The surface this nanobody covers, on a histidine phosphatase family protein from Rhodospirillales, is made of helices and their neighboring loops. It mixes greasy side chains with charged ones and takes in the very start of the protein chain.

The target's sequence: MIPPIPFHFVRHGETDWNKTGRMQGRRDIALNATGEAQAEKLRPHIGGHGFRTIAASPLSRARRTAEILNRDLKLPLHLFDELQEFDVGPYEGSEARDWFLDWRLGQPVAGVESFADFATRIRSAMQQVLALPGPVLVVAHGGVVWALEHLMGLPVETDLANTTLAHFRPTPDTAPRWRIDVLETRA

The starting nanobody: QVQLQESGGGLVQAGGSLRLSCAVSGSISSLSNMDWYRQAPGKQRELVASLFFLGFTDYADSVKGRFTITRDNAKNTVYLQMNSLKPEDTAVYYCHALRYSRRGLGSAEEYWGQGTQVTVSS

Computed backbone of the complex, before any changes:
């Protein structure tokens, strides 16, 4: 299970495939100019959280987002292969999303990494990430939020927007035992 | 309408075994996370075991290797097999469910049972 240690999460900035609604999965699509600007706009709001470590997916859209956010903080930045987005297989570049609900309910989709396998590797990654000096900032992908929600016993429902900051915190005296607060950065 | 009813609690000597049952009334699908919690006198309720709808299981460190959570979908029942019981396992045990629907994963509903007492004598 996910260790009961609070952390923050940022979904990577926009890519051209986000802009056109095309699924990326493991395809290494870079940030577009909007995505870089989004990360720059978020950057001055990161310093108030006391982060000691940044953990990121190695896919360039996530890594570059983390690098921009870290420019002035100069924290240790760790890359975790297992924080990569779920493998969408034959749906790379596709706009067809009608299978997402059934997939998140555990239904197999041909050629796609199963949600159970995806959640398993995210659990393993987070066990390592939360062993790092905290508070930790995680920079990764939209599907990773869904895996975290399942592993935390939460409804698998959050569609986190690009470069949006979320706070994941344990609530051991309640059910569910976790809460997600999506933090809007309005200038 | 879903209701959870625990049974199988009682008095047992240290080293003994019990199997708790959580009978689920109403239409609860395999799309439910099922948990066992316990609460000892003067302590906060703590998670003991979880069975998530994708088949993940998790256990409190104090019970790993001794307790096993399982589900029988045909009987609509969740079990907690408790082996090698210790006096510190004495508590009221609660069944808990978080139910999802195919219409929206955000429509999770929470259910608690009434609890069953487990007492382990030394």
């Amino acid at each position: 299970m996910i260790p009961p240690i609070p952390f923050h999460f940022v979904r990577h900035g926009e890519t051209d495939w986000n802009k056109t609604g095309r699924m990326q999965g493991r395809r290494d699509i870079a940030l577009n100019a909007t995505g870089e600007a989004q990360a720059e706009k978020l950057r001055p709001h990161i310093g108030g959280h006391g982060f000691r470590t940044i953990a990121a997916s190695p896919l360039s859209r996530a890594r570059r987002t983390a690098e921009i956010l870290n420019r002035d903080l100069k924290l240790p930045l760790h890359l975790f292969d297992e924080l990569q987005e779920f493998d969408v297989g034959p749906y790379e570049g596709s706009e067809a999303r009608d299978w997402f609900l059934d997939w998140r309910l555990g239904q197999p989709v041909a050629g796609v990494e199963s949600f159970a396998d995806f959640a398993t590797r995210i659990r393993s990654a987070m066990q390592q990430v939360l062993a790092l000096p905290g508070p930790v900032l995680v920079v990764a992908h939209g599907g990773v939020v869904w895996a975290l929600e399942h592993l935390m016993g939460l409804p698998v429902e959050t569609d986190l927007a690009n470069t949006t900051l979320a706070h994941f915190r344990p609530t051991p005296d309640t059910a569910p035992r976790w809460r997600i607060d999506v933090l809007e950065t309005r200038a | 309408q879903v209701q959870l009813q625990e049974s199988g609690g009682g008095l047992v000597q240290a080293g003994g075994s019990l199997r708790l049952s959580c009978a689920v009334s109403g239409s609860i699908s395999s799309l439910s996370n099922m948990d066992w919690y316990r609460q000892a006198p003067g302590k906060q309720r703590e998670l003991v075991a979880s069975l998530f709808f994708l088949g993940f299981t998790d256990y409190a460190d104090s019970v790993k290797g001794r307790f096993t959570i399982t589900r029988d979908n045909a009987k609509n029942t969740v079990y907690l097999q408790m082996n090698s019981l210790k006096p510190e396992d004495t508590a009221v045990y609660y069944c808990h469910a978080l139910r999802y629907s195919r219409r929206g994963l955000g429509s999770a509903e929470e259910y608690w049972g009434q609890g069953t007492q487990v007492t382990v004598s030394s």

Residues are numbered sequentially along each chain, with no antibody numbering scheme. Every structure and outcome here comes from computer prediction, and none has been measured at the bench.

At the outset, the binder's CDR2 lays Phe52, Phe53, Leu54 and Phe56 around the target's His150. Its CDR3 reaches the target's helix from Leu101 to Leu105 and the loop from Leu154 to Val156, while framework residues rest against target Arg177. Each mutant is built on, and compared with, the best design so far, which we'll call the template. Substitutions are always in the binder.

We begin with Tyr100→Gly in CDR3. The tyrosine hydrogen-bonds to the backbone of target Leu154 and lies against that residue and Pro155. Relative to the template, the predicted interaction is much weaker, and no reliable pose emerges. Glycine removes both the ring and its hydroxyl, and may also loosen the loop.

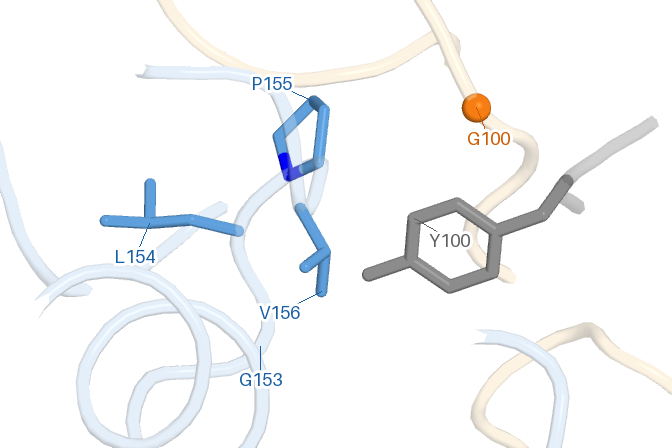
Tyr100→Gly laid onto the template's pose near target Leu154 and Pro155, with the old side chain in gray, the new one in orange and target residues in blue. These views use one predicted model apiece and draw its polar contacts as dashes; some don't hold up in repeat predictions, and the text doesn't count them.

Gly106→Ile changes a CDR3 residue that only grazes target Glu157. In this binder, the substitution boosts predicted binding, and the mutant becomes the template. Isoleucine settles against the target's Leu101, Arg104, Leu105 and Val156, and forms a backbone-to-backbone hydrogen bond with Val156. Covering this largely greasy patch is the likely benefit, though contacts shift elsewhere too.

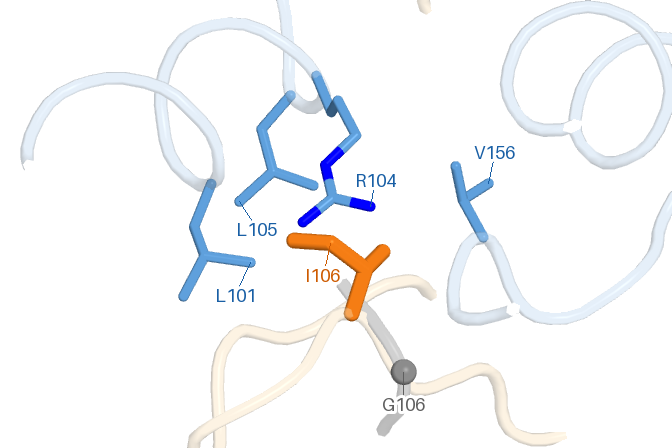
Gly106→Ile beside target Leu101, Arg104, Leu105 and Val156, with the old binder laid onto the new pose.

Nearby, Gly104→Arg replaces a glycine that brushes target Leu101. The effect on computed binding is about neutral, so the template stands. Arginine makes the same faint contact, suggesting that its long side chain finds little to hold or to clash with.

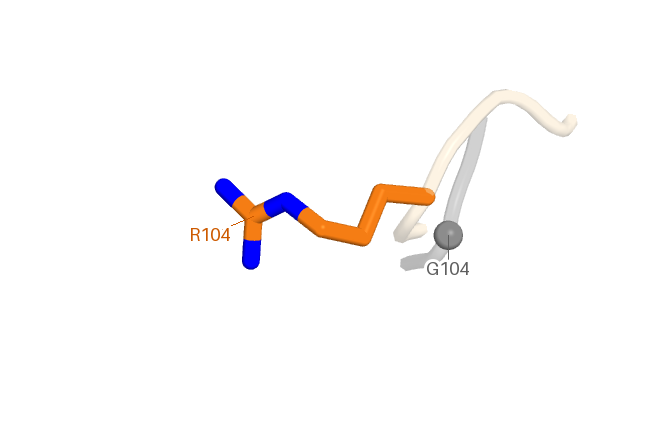
Gly104→Arg, with no target residue close enough to be drawn.

Tyr100→Arg revisits the tyrosine, which in this template bonds to the target's Leu154 backbone and leans on Val156. The prediction is a large loss of affinity, with no dependable placement of the binder. Arginine is big and can donate hydrogen bonds, so those properties alone seem insufficient. Like glycine, it lacks the aromatic ring.

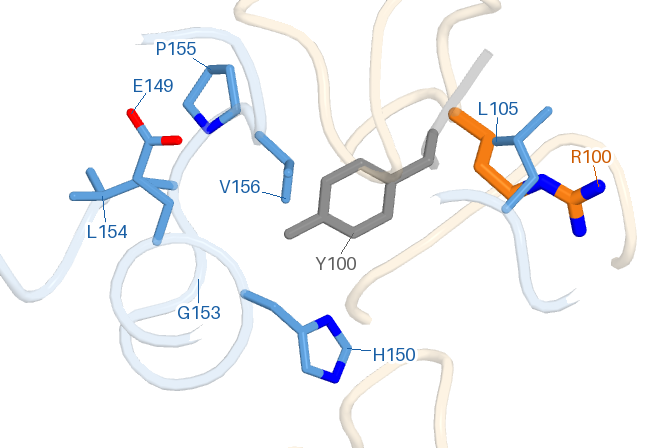
Tyr100→Arg near target Leu154, Pro155 and Val156.

One mutant combines Phe52→Ile with Gly104→Ala. The phenylalanine sits against target His150 and Leu151, while the glycine skims Leu101. Together, the substitutions make the modelled interaction weaker. Isoleucine keeps both neighbors and alanine has no lasting contact, but binder Thr57 and Asp58 lose their polar links to target Arg123 and Met1. Despite new contacts elsewhere, that shift may be the cost, and we can't assign it to either substitution.

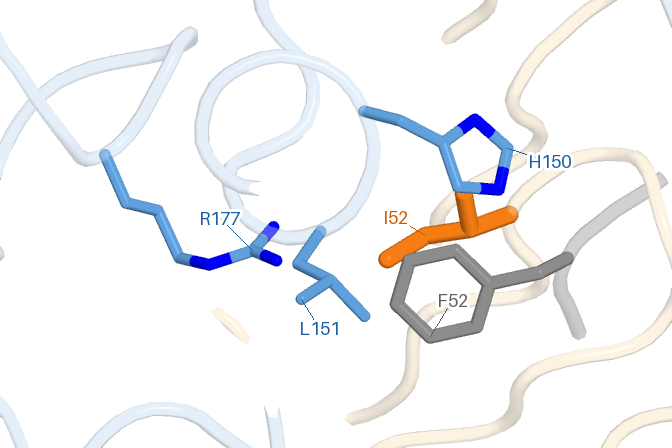
Phe52→Ile beside target His150, Leu151 and Arg177.

Phe53→Leu alters a CDR2 ring that touches both Leu105 and His150 on the target. This is predicted to reduce binding. Leucine still reaches Leu105 but loses His150, and the backbone hydrogen bond between binder Thr57 and target Arg123 goes too. The broad ring probably spans a gap that a smaller greasy side chain cannot.

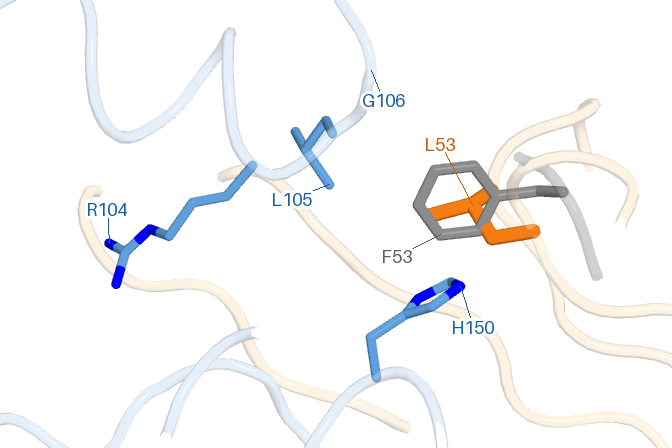
Phe53→Leu among target Arg104, Leu105 and His150.

Phe56→His comes paired with Glu110→Ile. Phe56 rests on target Arg123 and Leu151, and Glu110, in CDR3, just reaches Ala175 and Pro176. The expected effect on binding is negative. Histidine only brushes Arg123, His150 and Leu151, while isoleucine stays as peripheral as the glutamate was. Looser packing by the smaller, more polar ring is a plausible cause, though the pair is not separated.

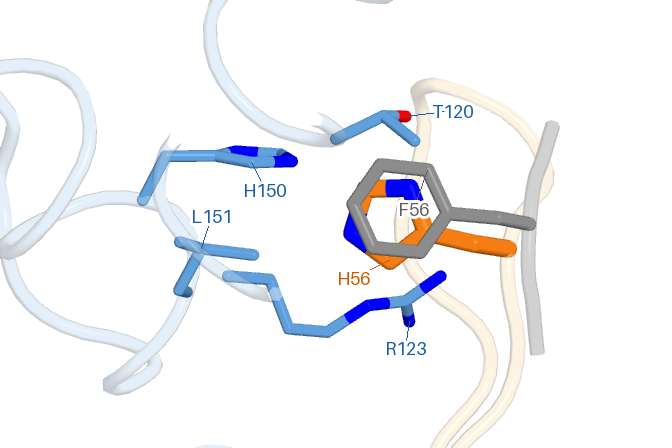
Phe56→His near target Thr120, Arg123, His150 and Leu151.

Tyr100→Arg now appears with Ala108→Gly. The tyrosine contacts target Leu154 and Val156, and the alanine lies against Pro155. A large loss of affinity is predicted, and the binder finds no convincing pose. Arginine alone did the same, so trimming the alanine offers no apparent rescue.

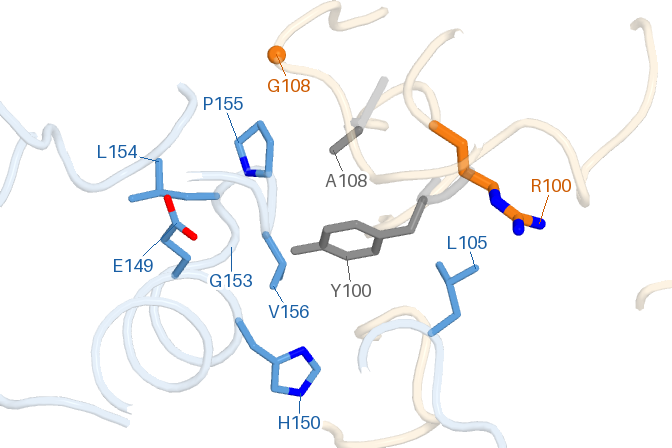
Tyr100→Arg and Ala108→Gly beside the target's Gly153, Leu154, Pro155 and Val156.

Asn33→Ser and Asp58→Asn act on CDR1 and CDR2. Asn33 lightly touches target His150. Asp58 lies against target Met1, hydrogen-bonds to its backbone and forms a salt bridge with Arg123. Relative to the template, the computed interaction is far weaker, leaving no trustworthy pose. Asparagine keeps aspartate's shape without its charge, so losing the salt bridge may matter, although the serine could also contribute.

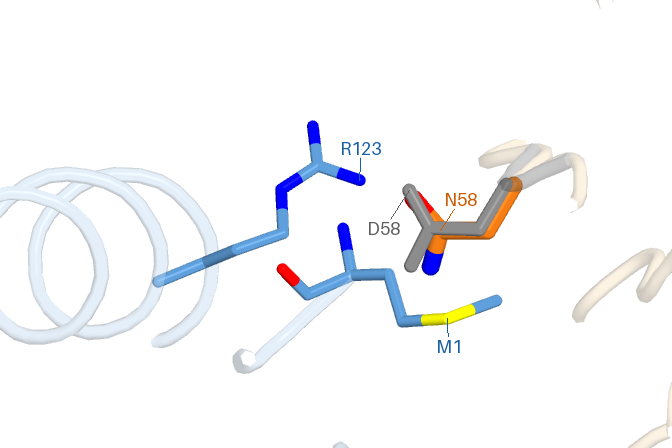
Asp58→Asn laid onto the template's pose, with target Met1 and Arg123.

Ser29→Leu is joined by Phe52→Val. The serine, in CDR1, has no regular contact with the target, whereas Phe52 meets its His150 and Leu151. The pair boosts predicted binding and becomes the template. Leu29 also stays off the target, and valine keeps only His150. Binder Leu54 gains a backbone hydrogen bond with His150, and Phe56 picks up target Thr120, but other contacts vanish. The contacts offer no clear explanation.

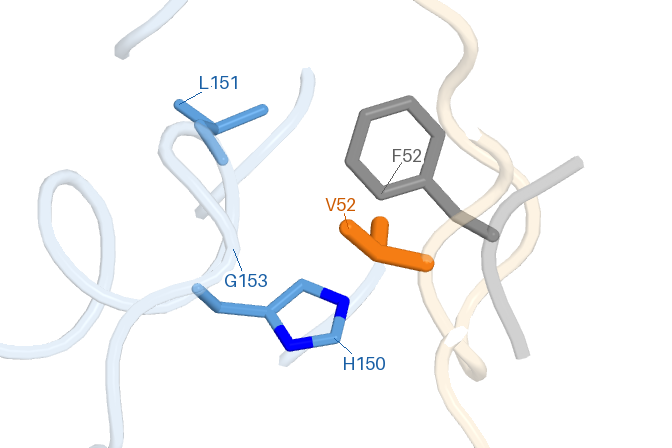
Phe52→Val beside target His150, Leu151 and Gly153.

Asp58→Val and Arg102→Tyr replace two charged residues. Asp58 now touches target Met1 and pairs with Arg177, while Arg102, in CDR3, pairs with target Asp102 and leans on Leu105. The modelled effect on binding is strongly negative, and no pose is reliable. Neither replacement can form a salt bridge, which is a likely reason, but their shares are unknown.

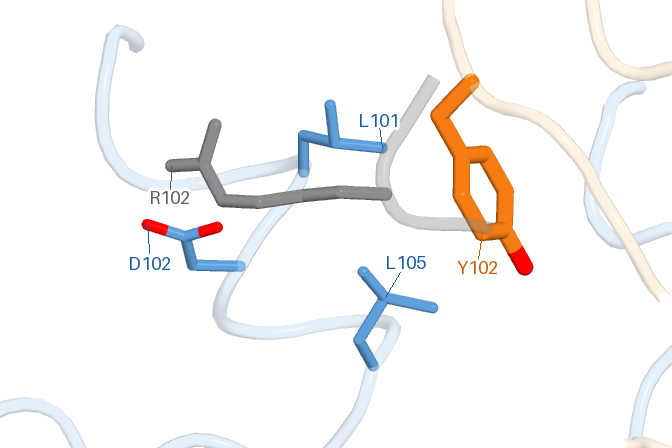
Arg102→Tyr laid onto the template's pose, with target Leu101, Asp102 and Leu105.

Leu31→Tyr and Leu54→Met swap out two leucines. Leu31, in CDR1, grazes target Leu105, while Leu54 nestles against Phe115 and His150 and has a backbone hydrogen bond with the latter. The prediction is a loss of affinity. Yet tyrosine presses on target Leu105 and hydrogen-bonds to Gln107, and methionine adds Leu105 and Ala116. The bond with His150 disappears, which may count for more than the extra touching.

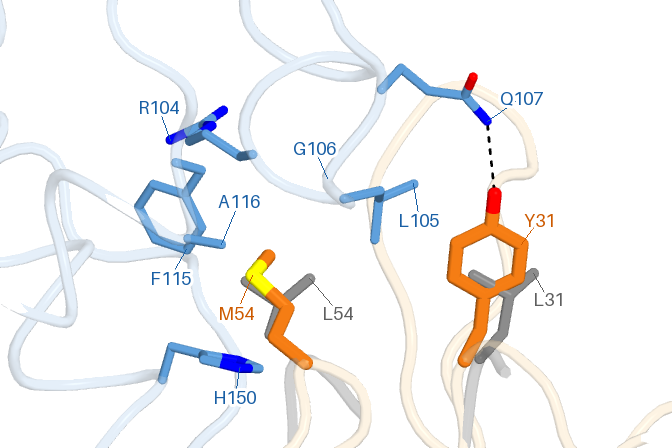
Leu31→Tyr and Leu54→Met near target Leu105, Gln107, Phe115, Ala116 and His150.

Phe56→Asp is combined with Tyr59→Asn. Phe56 now covers the target's Ala119, Thr120, Arg123, His150 and Leu151, while Tyr59 has no persistent contact. The predicted interaction becomes much weaker, without a credible pose. Even with Arg123 nearby, a small charged group is probably a poor substitute for a ring on this patch. Tyr59 might also matter indirectly.

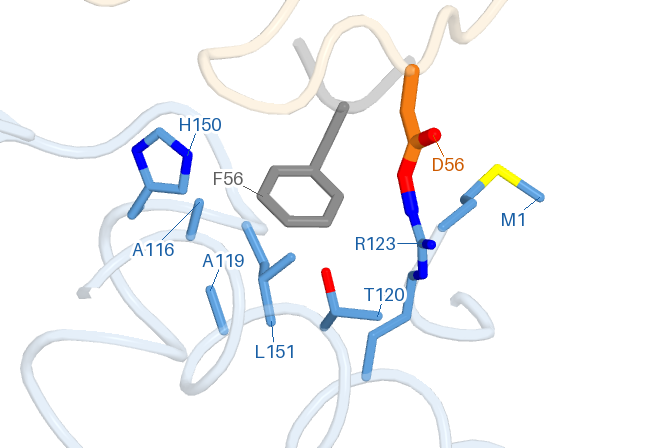
Phe56→Asp among target Ala119, Thr120, Arg123, His150 and Leu151.

Phe56→Leu and Asp58→Glu preserve greasiness and charge, respectively. The ring covers that same patch, and the aspartate meets target Met1 and Arg177. Here the substitutions sharply reduce computed binding, and the binder cannot be placed with confidence. Shape or reach seems to matter at one or both positions, since leucine is not flat and glutamate is longer than aspartate.

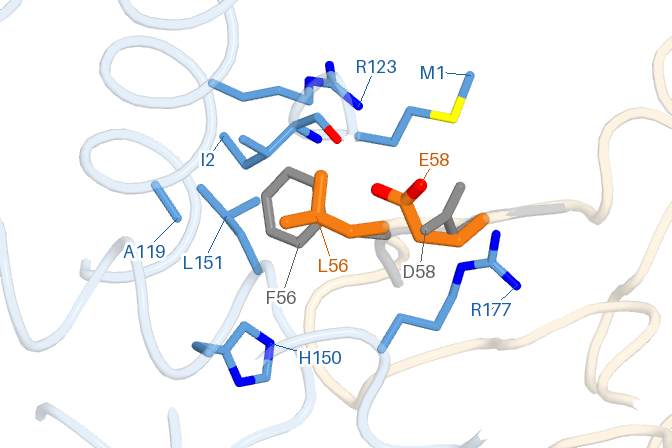
Phe56→Leu and Asp58→Glu laid onto the template's pose, near target Met1, Arg123, His150, Leu151 and Arg177.

Phe53→Asn and Leu54→Asn change adjacent CDR2 residues. Both touch target His150, with Phe53 also on Leu105 and Leu54 on Phe115. The expected effect on binding is strongly negative, and no dependable pose remains. Two amides likely make poor partners for these greasy neighbors, because they must shed water to lie against them.

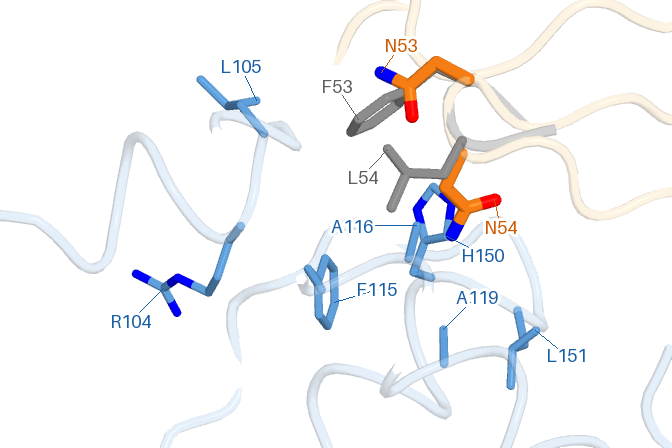
Phe53→Asn and Leu54→Asn near target Leu105, Phe115 and His150.

Phe53→Asp arrives with Ser101→Met. The ring bridges target Leu105 and His150, and the CDR3 serine makes no consistent contact. A large loss of affinity is predicted, with the pose left unresolved. Since even leucine fell short at position 53, aspartate is the likelier cause, though methionine is not tested alone.

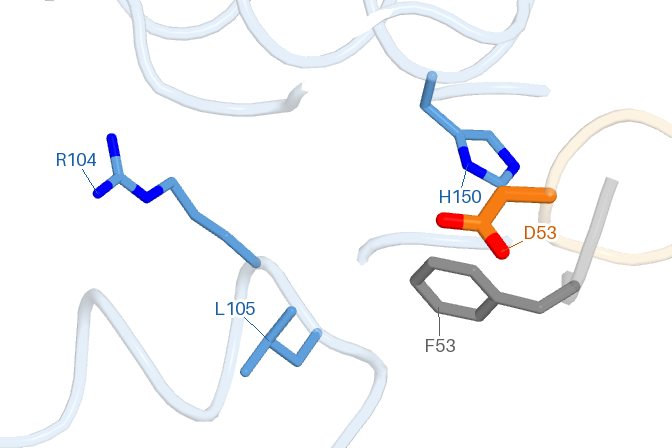
Phe53→Asp beside target Arg104, Leu105 and His150.

Val52→Phe and Ile106→Gly restore two starting residues. Valine touches target His150, and the isoleucine by now rests only on Glu157. Relative to the template, the predicted interaction is stronger, and this mutant takes over. Phenylalanine spreads across the target's His150, Leu151, Met152 and Gly153, while glycine skims Pro155 and Glu157. Binder Leu47 gains a backbone hydrogen bond with target Arg177, and Tyr100 lets go of Leu154 and Pro155. Wider coverage by the ring may outweigh losing an isoleucine that had already left its greasy patch.

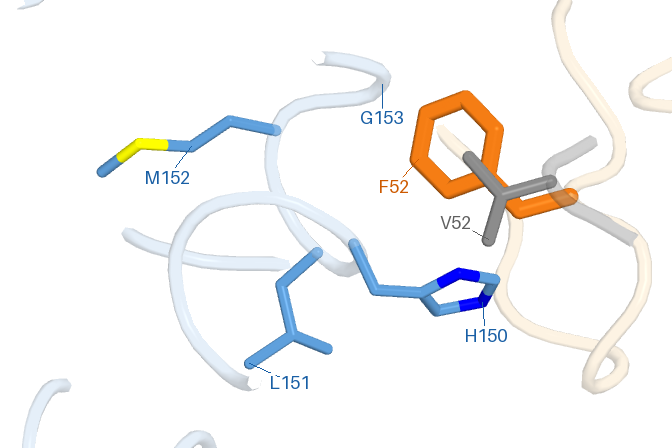
Val52→Phe beside target His150, Leu151, Met152 and Gly153.

That mutant is the best design overall, with a confidently modelled interface and far better predicted binding than the start.

Its sequence: QVQLQESGGGLVQAGGSLRLSCAVSGSILSLSNMDWYRQAPGKQRELVASLFFLGFTDYADSVKGRFTITRDNAKNTVYLQMNSLKPEDTAVYYCHALRYSRRGLGSAEEYWGQGTQVTVSS

Only Ser29→Leu survives, so the net predicted gain belongs to a residue with no steady target contact. It might influence the shape of CDR1, but the contacts don't reveal how it helps.

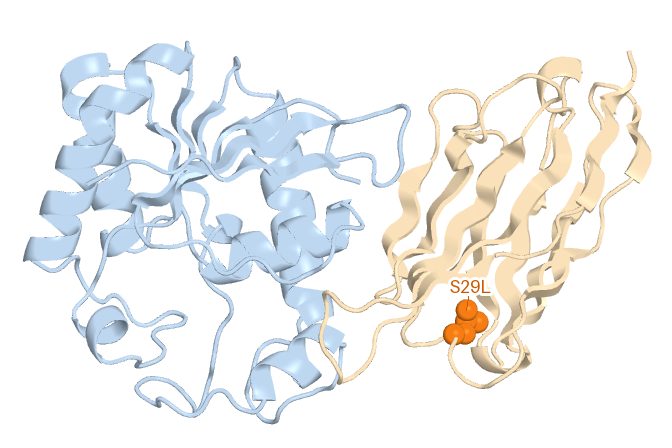
The whole final complex, with the target in pale blue, the binder in pale orange and the side chain that differs from the start as orange spheres.

Above all, the predictions favor a hydrophobic CDR2 around the target's His150. That means phenylalanine at binder position 53 to span target Leu105 and His150, leucine at 54 against Phe115, and phenylalanine at 56 over Ala119, Thr120, Arg123 and Leu151. Position 52 is less strict: phenylalanine covers the most, but valine also features in an improved design. In CDR3, the binder's Leu105 covers the target's Leu101, Arg104, Leu105 and Val156. The favored designs also keep two salt bridges, from binder Asp58 to a target arginine and from binder Arg102 to target Asp102.

The predictions further favor leucine at binder position 29 and tyrosine at 100, although that tyrosine's contacts fade in the final pose. Position 104 tolerates arginine, and the value of bulk at 106 appears to depend on the rest of the binder. What to avoid is smaller or polar side chains at 53 and 56, an amide at 54, glycine or arginine at 100, and replacing the salt-bridging residues, bearing in mind that much of this evidence comes from paired substitutions.